A phenylalanine on a helix of Orf81, a protein from Enterobacterales, offers its aromatic ring to a 73-residue minibinder. Every structure and outcome here comes from computation, and none from experiment.

Target: MLSLIPHENSQISRSAITPYFNYEKAVALRRMALKAGASLPRYLLAPEITVLLDYLPDLRQRLLFDTLWNTGARINECLVLTPGDFELDGAGPFVTLKTLKQRHRGPGRPENGEALKRIVPLSDPAYVRRLQEYAATMKITRRKPLWPMKSDDTARNWLKAAVQRAERDGVTFTIPITPHTFRHSFAMHLLQNGLPFKVLQAYMGHQDTKSTEIYTRIFALDVGHQYGVRFSMDTLDARALLLP

Starting binder: DEEEERGIAILDRTVERLRAAQSEEEIARVYRSGLEQLKDPEMRNNLAFQALLVALDRTGDADRAERIYRELA

Predicted complex (target, then binder):
């Protein structure tokens, strides 16, 4: 057993899965995977995301992308989230993500199916605090969307502006930055921290079936909290890691 | 379905063996064995990523880890 389980003489604990991956190793790994022609998505590392989030100018914008980063949600799943979709008061905070299932048989317009659900753990306490503070500050009630827009165009424009502000400060990103970037980065972040493929695939909603909701609620949620992967880091520390 | 579930089980088992591997030769052998059994491109990419991660952890040397990956490709 490797990085997820300490050597035989060590206790297995939540703390053995540290909040921060070694940045130099993570950069080398990303470079090797891309250079070697692996068909991996383009993604950012936690320090890079932390700095990018700091270039979003207000709490509403920051929390949107902070949520994509912490949940791996698709942008359309994220934009419909309400405070009621979050369970924050228990020992294992989580969010319920919903995707409309479409059935495509024969000609004609697609039919809307019932929403499919999946549970994603929120294992980073700092994110949970920021979410709670945001909802309270903005006085968002249980059934109202956390964000005011219905289209991802606004989110894309917010990101474009943030990247431009970063560039004026001399901070550049080597990949295109879109809402999908955060979802890809979530997946790679968990993968680097050793989560089983089946668990990750379930959080990503790749198989979107009724069995996915049961699996995530009964099993994967506990696994996610046992790994305790952290997403948040100090902004000054993140900037220091990105300096030449 | 059943083929996908079999593939996932193979992947998870192979990753566990990679993480237990103690040498470059063992990493390569375990990776190749798993790759021969996996058809799904996403699973094959995940296995490759895990092999690279293990190789980097063991050697501490990105060039050496990359050579291991190239031998696996």
């Amino acid at each position: 057993m490797l990085s997820l389980i300490p050597h035989e003489n060590s206790q297995i604990s939540r703390s053995a899965i540290t909040p921060y991956f070694n940045y130099e190793k993570a950069v080398a790994l990303r470079r090797m995977a891309l250079k070697a022609g692996a068909s991996l998505p383009r993604y950012l590392l936690a320090p890079e995301i932390t700095v990018l989030l700091d270039y979003l100018p207000d709490l509403r914008q920051r929390l949107l992308f902070d949520t994509l980063w912490n949940t791996g949600a698709r942008i359309n799943e994220c934009l419909v989230l309400t405070p009621g979709d979050f369970e924050l008061d228990g020992a294992g905070p989580f969010v319920t993500l919903k995707t409309l299932k479409q059935r495509h048989r024969g000609p004609g317009r697609p039919e809307n199916g019932e929403a499919l659900k999946r549970i994603v753990p929120l294992s980073d306490p700092a994110y949970v605090r920021r979410l709670q503070e945001y909802a309270a500050t903005m006085k968002i009630t249980r059934r109202k969307p956390l964000w005011p827009m219905k289209s991802d165009d606004t989110a894309r424009n917010w990101l474009k502006a943030a990247v431009q502000r970063a560039e004026r400060d001399g901070v550049t990103f080597t990949i295109p930055i879109t809402p999908h970037t955060f979802r890809h980065s979530f997946a790679m972040h968990l993968l680097q921290n050793g989560l089983p493929f089946k668990v990750l695939q379930a959080y990503m909603g790749h198989q979107d079936t009724k069995s996915t909701e049961i699996y995530t609620r009964i099993f994967a949620l506990d696994v996610g909290h046992q790994y305790g992967v952290r997403f948040s880091m100090d902004t000054l520390d993140a900037r220091a890691l990105l300096l030449p | 379905d059943e083929e996908e579930e079999r593939g996932i089980a193979i992947l998870d088992r192979t990753v566990e063996r990679l993480r237990a591997a103690q040498s470059e030769e063992e990493i390569a052998r375990v990776y190749r064995s798993g790759l021969e059994q996996l058809k799904d491109p996403e699973m094959r990419n995940n296995l490759a990523f895990q092999a690279l991660l293990v190789a980097l952890d063991r050697t501490g040397d990105a060039d050496r880890a990359e050579r291991i990956y190239r031998e696996l490709a």

That ring, target Phe197, lies between binder helices 1 and 3. Helix 3 continues across target Leu191, Leu29 and Met32, while helix 4 sits near target Lys35 and Ala36. Each mutant is compared with the parent sequence, the best binder so far.

## Mutant 1: Asp12 and Arg70

The binder mutations are aspartate 12 to asparagine and arginine 70 to lysine. Asp12 hydrogen-bonds to the backbone of target Phe197, and Arg70 lies near the like charge of target Lys35. The pair is predicted to impair binding and is dropped. No reliable pose emerges. Asparagine may accept the backbone hydrogen bond less well, but either mutation could be responsible.

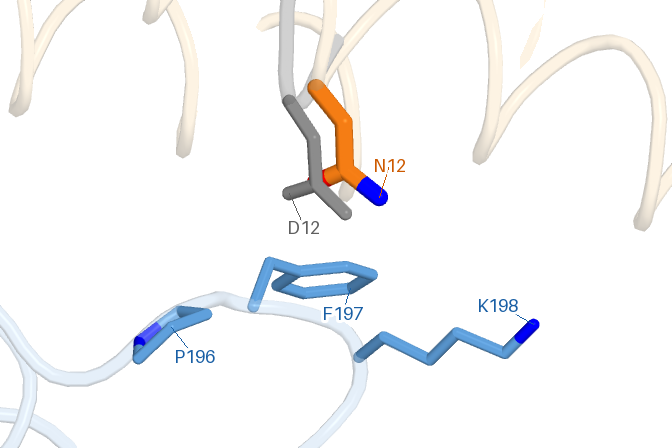
Aspartate 12 to asparagine, with the old side chain gray, the new one orange, and target Pro196, Phe197 and Lys198 blue. Here and below, any dashes link polar atoms that lie close in one sampled model; the text follows the consensus of the predictions, so the two can differ.

## Mutant 2: Ala20 and Phe49

Alanine 20, with no consistent target contact, goes to glycine, and phenylalanine 49, which rests on target Leu29, Met188, Leu191 and Gln192, goes to arginine. This mutant ranks worse, and its placement is uncertain. Burying a charge in that largely nonpolar patch is probably costly, though glycine could also loosen helix 1.

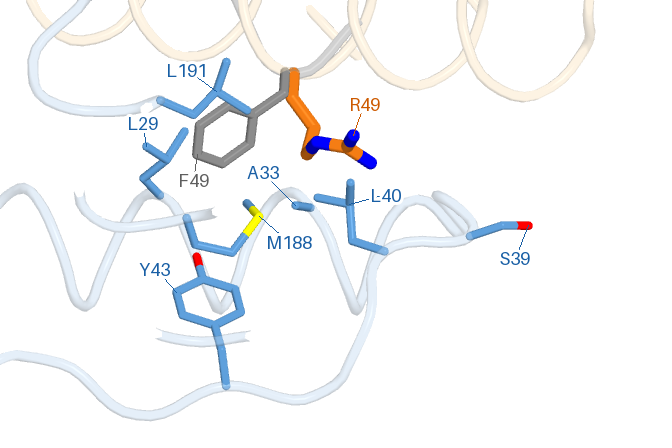
Phenylalanine 49 to arginine, overlaid on the parent pose near target Leu29, Met188 and Leu191.

## Mutant 3: Glu66

Glutamate 66 to tryptophan replaces a helix 4 residue that forms salt bridges with target Arg31 and Lys35 and touches Met32. The mutation is computed to be unfavorable and yields no dependable pose. A bulky, uncharged ring may suit this positively charged edge poorly.

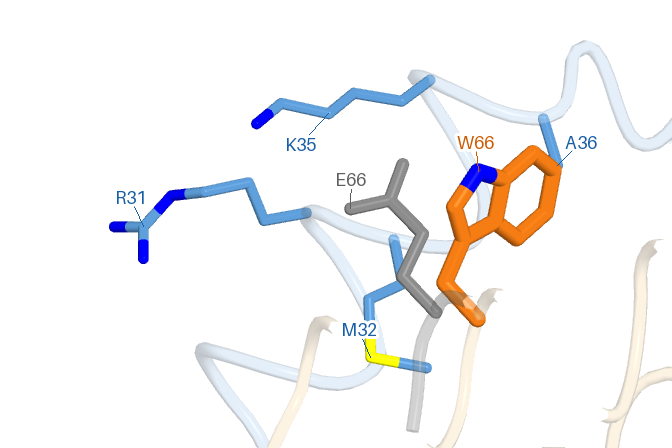
Glutamate 66 to tryptophan beside target Arg31, Met32 and Lys35.

## Mutant 4: Glu4 and Pro41

Here the mutations are glutamate 4 to arginine and proline 41 to arginine. Glu4 hydrogen-bonds to target Gln207, whereas Pro41 has no regular partner. The mutant is predicted to bind far better and becomes the parent sequence. Arg4 only grazes target Gln201 and His206, Arg41 hydrogen-bonds to target Ser39, and binder Asp12 now nestles against target Pro196 and Phe197. The new bond and closer seating may both help, but the mutations' shares cannot be separated.

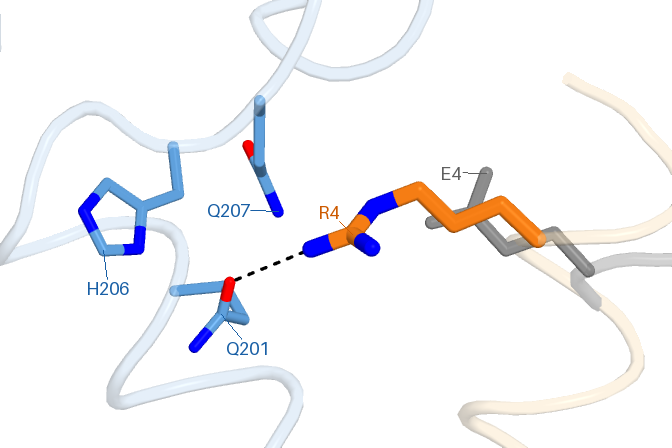
Glutamate 4 to arginine near target Gln201, His206 and Gln207.

## Mutant 5: Asn46

Asparagine 46, lying against target Leu191 and Phe197, changes to valine. This is predicted to improve binding greatly, and Val46 is carried forward. Valine touches the same partners, so the likely gain is chemical: a nonpolar side chain replaces an amide that is expensive to strip of water.

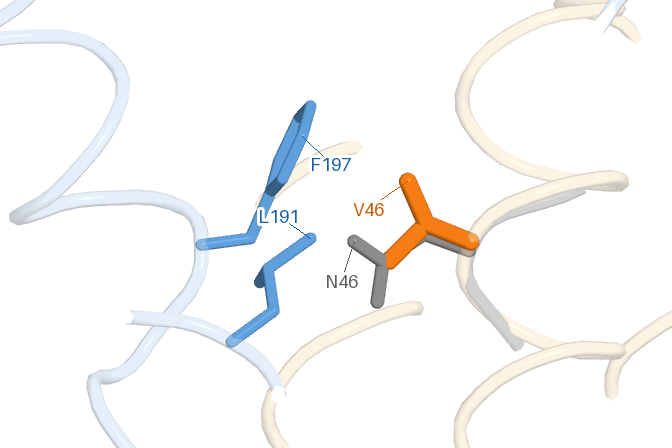
Asparagine 46 to valine against target Leu191 and Phe197.

## Mutant 6: Leu52

Leucine 52 to serine shortens a helix 3 side chain that covers target Met32 and Ala33. The ranking is essentially unchanged, so the parent sequence stays. Serine still reaches Met32, and the Ala33 contact seems dispensable in this background.

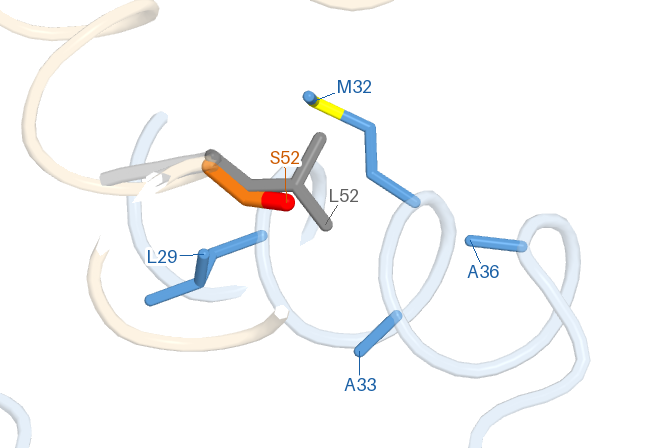
Leucine 52 to serine near target Met32 and Ala33.

## Mutant 7: Ala62 and Glu66

Alanine 62 to glycine accompanies glutamate 66 to aspartate. Ala62, in a loop, brushes target Ala28, Arg31 and Met32, while Glu66 pairs with target Lys35. The pair is computed to be about neutral and is not kept. Gly62 skims Met32, and Asp66 leans on it without the salt bridge, suggesting that this bridge is not essential.

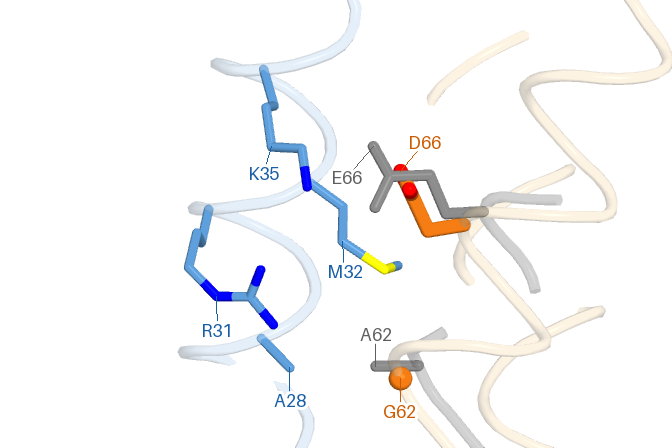
Alanine 62 to glycine and glutamate 66 to aspartate near target Ala28, Arg31, Met32 and Lys35.

## Mutant 8: Asp12

Aspartate 12 to leucine alters a residue that now touches target Pro196 and hydrogen-bonds to the backbone of Phe197 and Lys198. The mutant ranks far worse and has no well-defined pose. Backbone NH groups at the start of a helix suit a carboxylate, and leucine would presumably leave them unsatisfied.

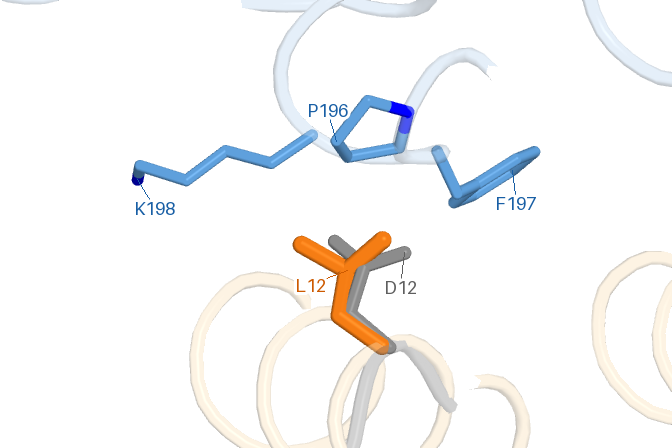
Aspartate 12 to leucine, overlaid on the parent pose at target Pro196, Phe197 and Lys198.

## Mutant 9: Val46 and Leu52

Valine 46, against target Leu191 and Phe197, becomes glutamate, and leucine 52, against target Met32 and Ala33, becomes isoleucine. Together they are predicted to impair binding severely. Glu46 keeps valine's neighbors, Ile52 meets target Leu29 and Met32, and binder Ala65 loses Met32. The charge among nonpolar neighbors is the likelier cause, although isoleucine may contribute.

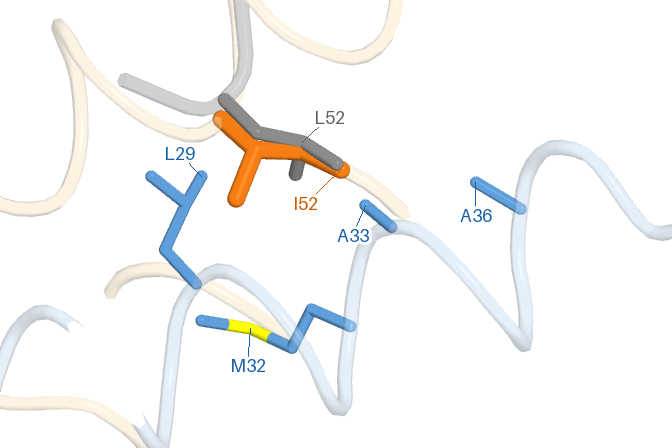
Leucine 52 to isoleucine near target Leu29, Met32 and Ala33.

## Mutant 10: Glu42 and Leu56

This mutant combines glutamate 42 to serine with leucine 56 to asparagine. Glu42 lightly contacts target Phe197, Gln201 and His206, and Leu56 lies on target Lys25 and Leu29. The combination is computed to be strongly unfavorable. The binder shifts, Ser42 finds no lasting partner, and binder Asp57 loses its salt bridge to Lys25. Asn56 touches target Met32 and hydrogen-bonds to the Lys25 backbone, probably a poor exchange for leucine's nonpolar packing.

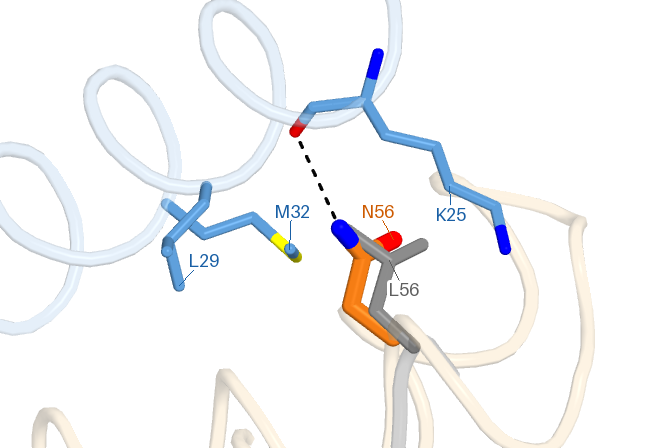
Leucine 56 to asparagine among target Lys25, Leu29 and Met32.

## Mutant 11: Ala65 and Tyr69

In helix 4, alanine 65 changes to isoleucine and tyrosine 69 to valine. The old residues touch target Met32 and Ala36, respectively. This mutant ranks better and is the new parent sequence. Val69 retains Ala36, while Ile65 makes no persistent contact. Elsewhere, binder Leu53 and Asp57 reach target Phe21 and binder Ala62 settles on Met32, although the Glu66 salt bridge, among other contacts, disappears. The benefit may come indirectly, from reseating the helices.

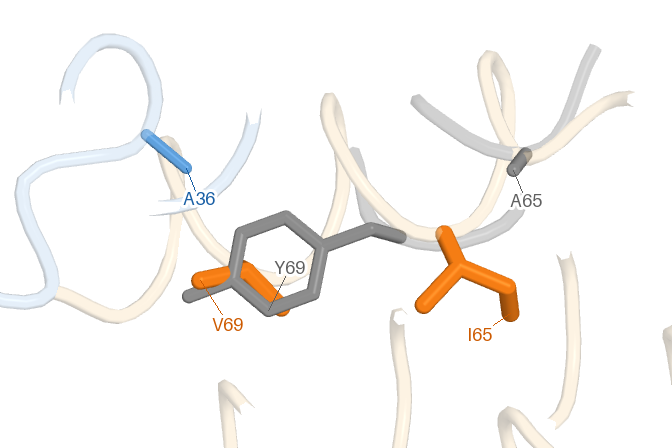
Tyrosine 69 to valine and alanine 65 to isoleucine near target Ala36, with the old binder overlaid on the new pose.

## Mutant 12: Ala9 and Asp57

Alanine 9, without a steady partner, goes to aspartate, and aspartate 57, on target Phe21, goes to asparagine. Predicted binding hardly changes, and neither is retained. Asp9 just reaches target Lys198, and Asn57 contacts target Pro19 and Phe21. Position 57 apparently needs no charge here.

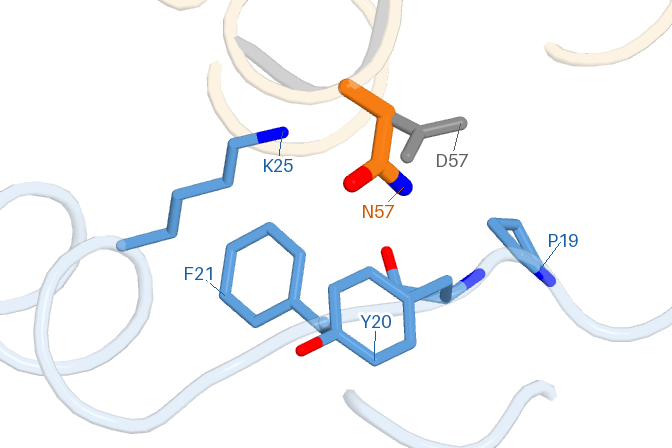
Aspartate 57 to asparagine near target Pro19 and Phe21.

## Mutant 13: Met43 and Leu52

Methionine 43 to isoleucine is paired with leucine 52 to serine. Met43 presses on target Phe197, and Leu52 on target Met32 and Ala33. The mutant is predicted to bind worse. Ile43 only grazes Phe197, Ser52 barely reaches target Leu29 and Met32, and binder Asn45 loses its hydrogen bond to the backbone of target Ser39. Looser packing at either position could explain the decline.

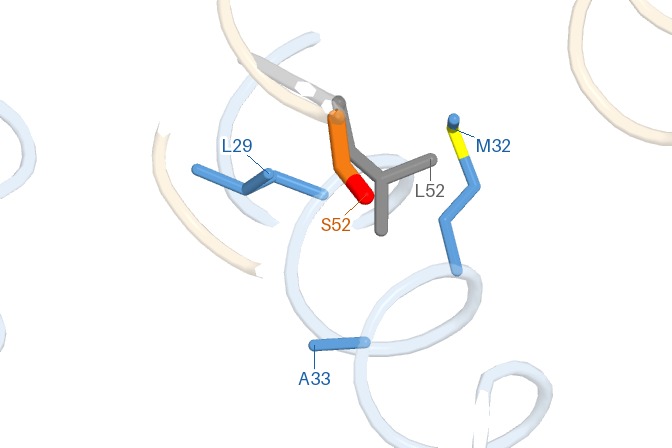
Leucine 52 to serine beside target Leu29, Met32 and Ala33.

## Mutant 14: Met43 and Ala48

Methionine 43 to isoleucine now accompanies alanine 48 to arginine. Met43 lies on target Phe197, while Ala48 brushes target Ala38. The pair ranks worse. Ile43 again has little hold on the ring, Arg48 merely skirts target Ala36 and Ala38, and Asn45 again loses its bond. Methionine's reach may matter, though no mutant tests it alone.

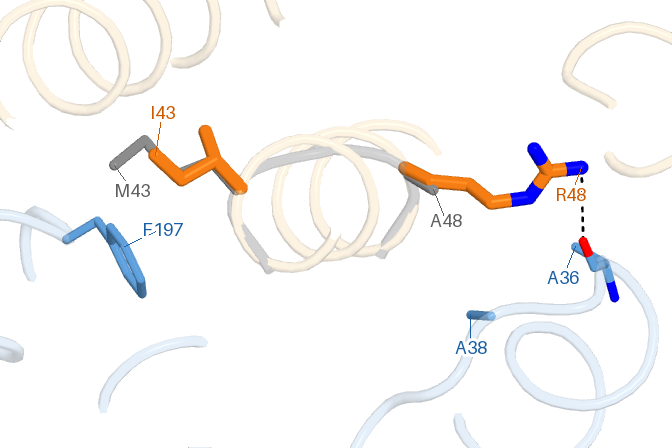
Alanine 48 to arginine and methionine 43 to isoleucine near target Ala36, Ala38 and Phe197.

## Mutant 15: Gln22 and Glu66

Glutamine 22, a loop residue with no stable target contact, becomes leucine, and glutamate 66, now resting on target Met32, becomes methionine. The result is computed to be highly unfavorable, with no trustworthy pose. As with tryptophan, a nonpolar residue at 66 may suit the nearby positive charges poorly, but Leu22 could share the blame.

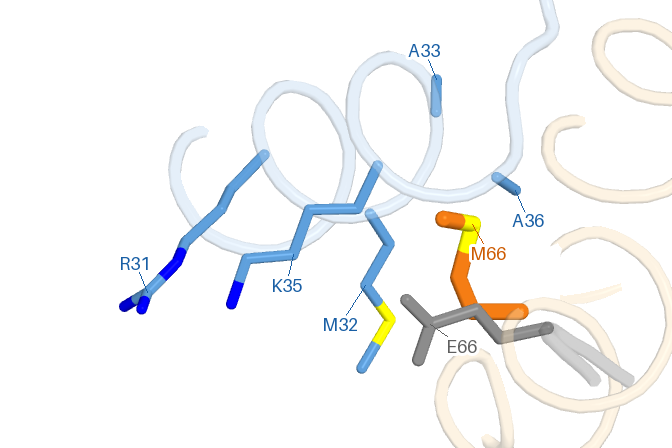
Glutamate 66 to methionine, overlaid on the parent pose near target Arg31, Met32 and Lys35.

## Mutant 16: Leu52

Leucine 52 to serine returns alone in the current parent sequence, where leucine covers target Met32 and Ala33. It is predicted to impair binding. Serine keeps only Met32, binder Asn45 loses target Ala38 and Ser39, and binder Leu53 loses target Phe21. Since the same mutation was neutral earlier, the changes at 65 and 69 seem to have made leucine more important.

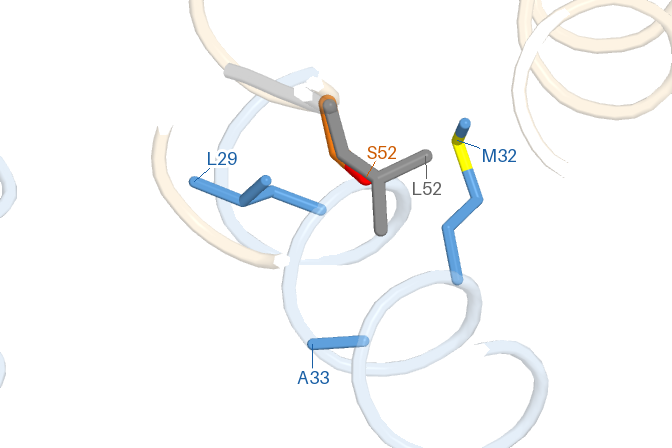
Leucine 52 to serine facing target Leu29, Met32 and Ala33.

## Mutant 17: Leu52 and Asp57

Leucine 52, on target Met32 and Ala33, changes to glutamine, and aspartate 57, on target Phe21, to asparagine. This mutant ranks worse. Gln52 holds only Met32, Asn57 just touches target Lys25, and binder Glu66 and Val69 lose their packing. Because Asn57 was tolerated in mutant 12, the polar residue at 52 is the likelier cause.

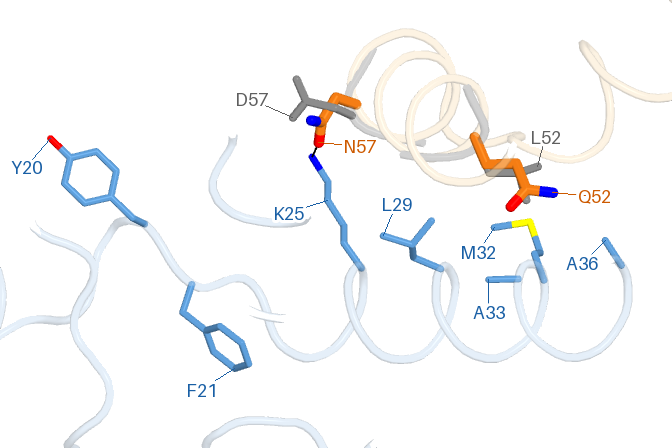
Leucine 52 to glutamine and aspartate 57 to asparagine near target Phe21, Lys25, Met32 and Ala33.

## What the predictions favor

The best design is mutant 11, which carries Arg4, Arg41, Val46, Ile65 and Val69. It ranks far better than the start, and its interface is modelled with confidence.

Final binder: DEERERGIAILDRTVERLRAAQSEEEIARVYRSGLEQLKDREMRNVLAFQALLVALDRTGDADRIERIVRELA

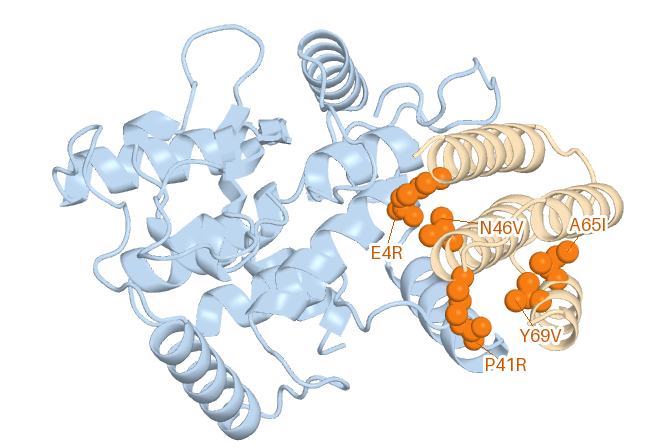
The final complex, with the target pale blue, the binder pale orange and the mutated side chains as orange spheres.

The predictions favor surrounding target Phe197 with nonpolar side chains, supplied by binder Ile8, Leu11, Met43 and Val46, while Asp12 satisfies the adjacent target backbone. Along helix 3, they favor Phe49, Leu52, Leu53 and Leu56 over the patch formed by target Phe21, Leu29, Met32 and Met188. Binder Asn45 adds a hydrogen bond to the backbone of target Ser39. Arg4 with Arg41, and Ile65 with Val69, help as pairs, although only Val69 keeps a firm contact in the final complex.

Charged or polar residues at binder positions 46, 49, 52 and 56 are best avoided, as are nonpolar ones at 12 and 66, though several of these lessons rest on paired mutations. Position 66 appears to prefer an acidic side chain, even without a salt bridge.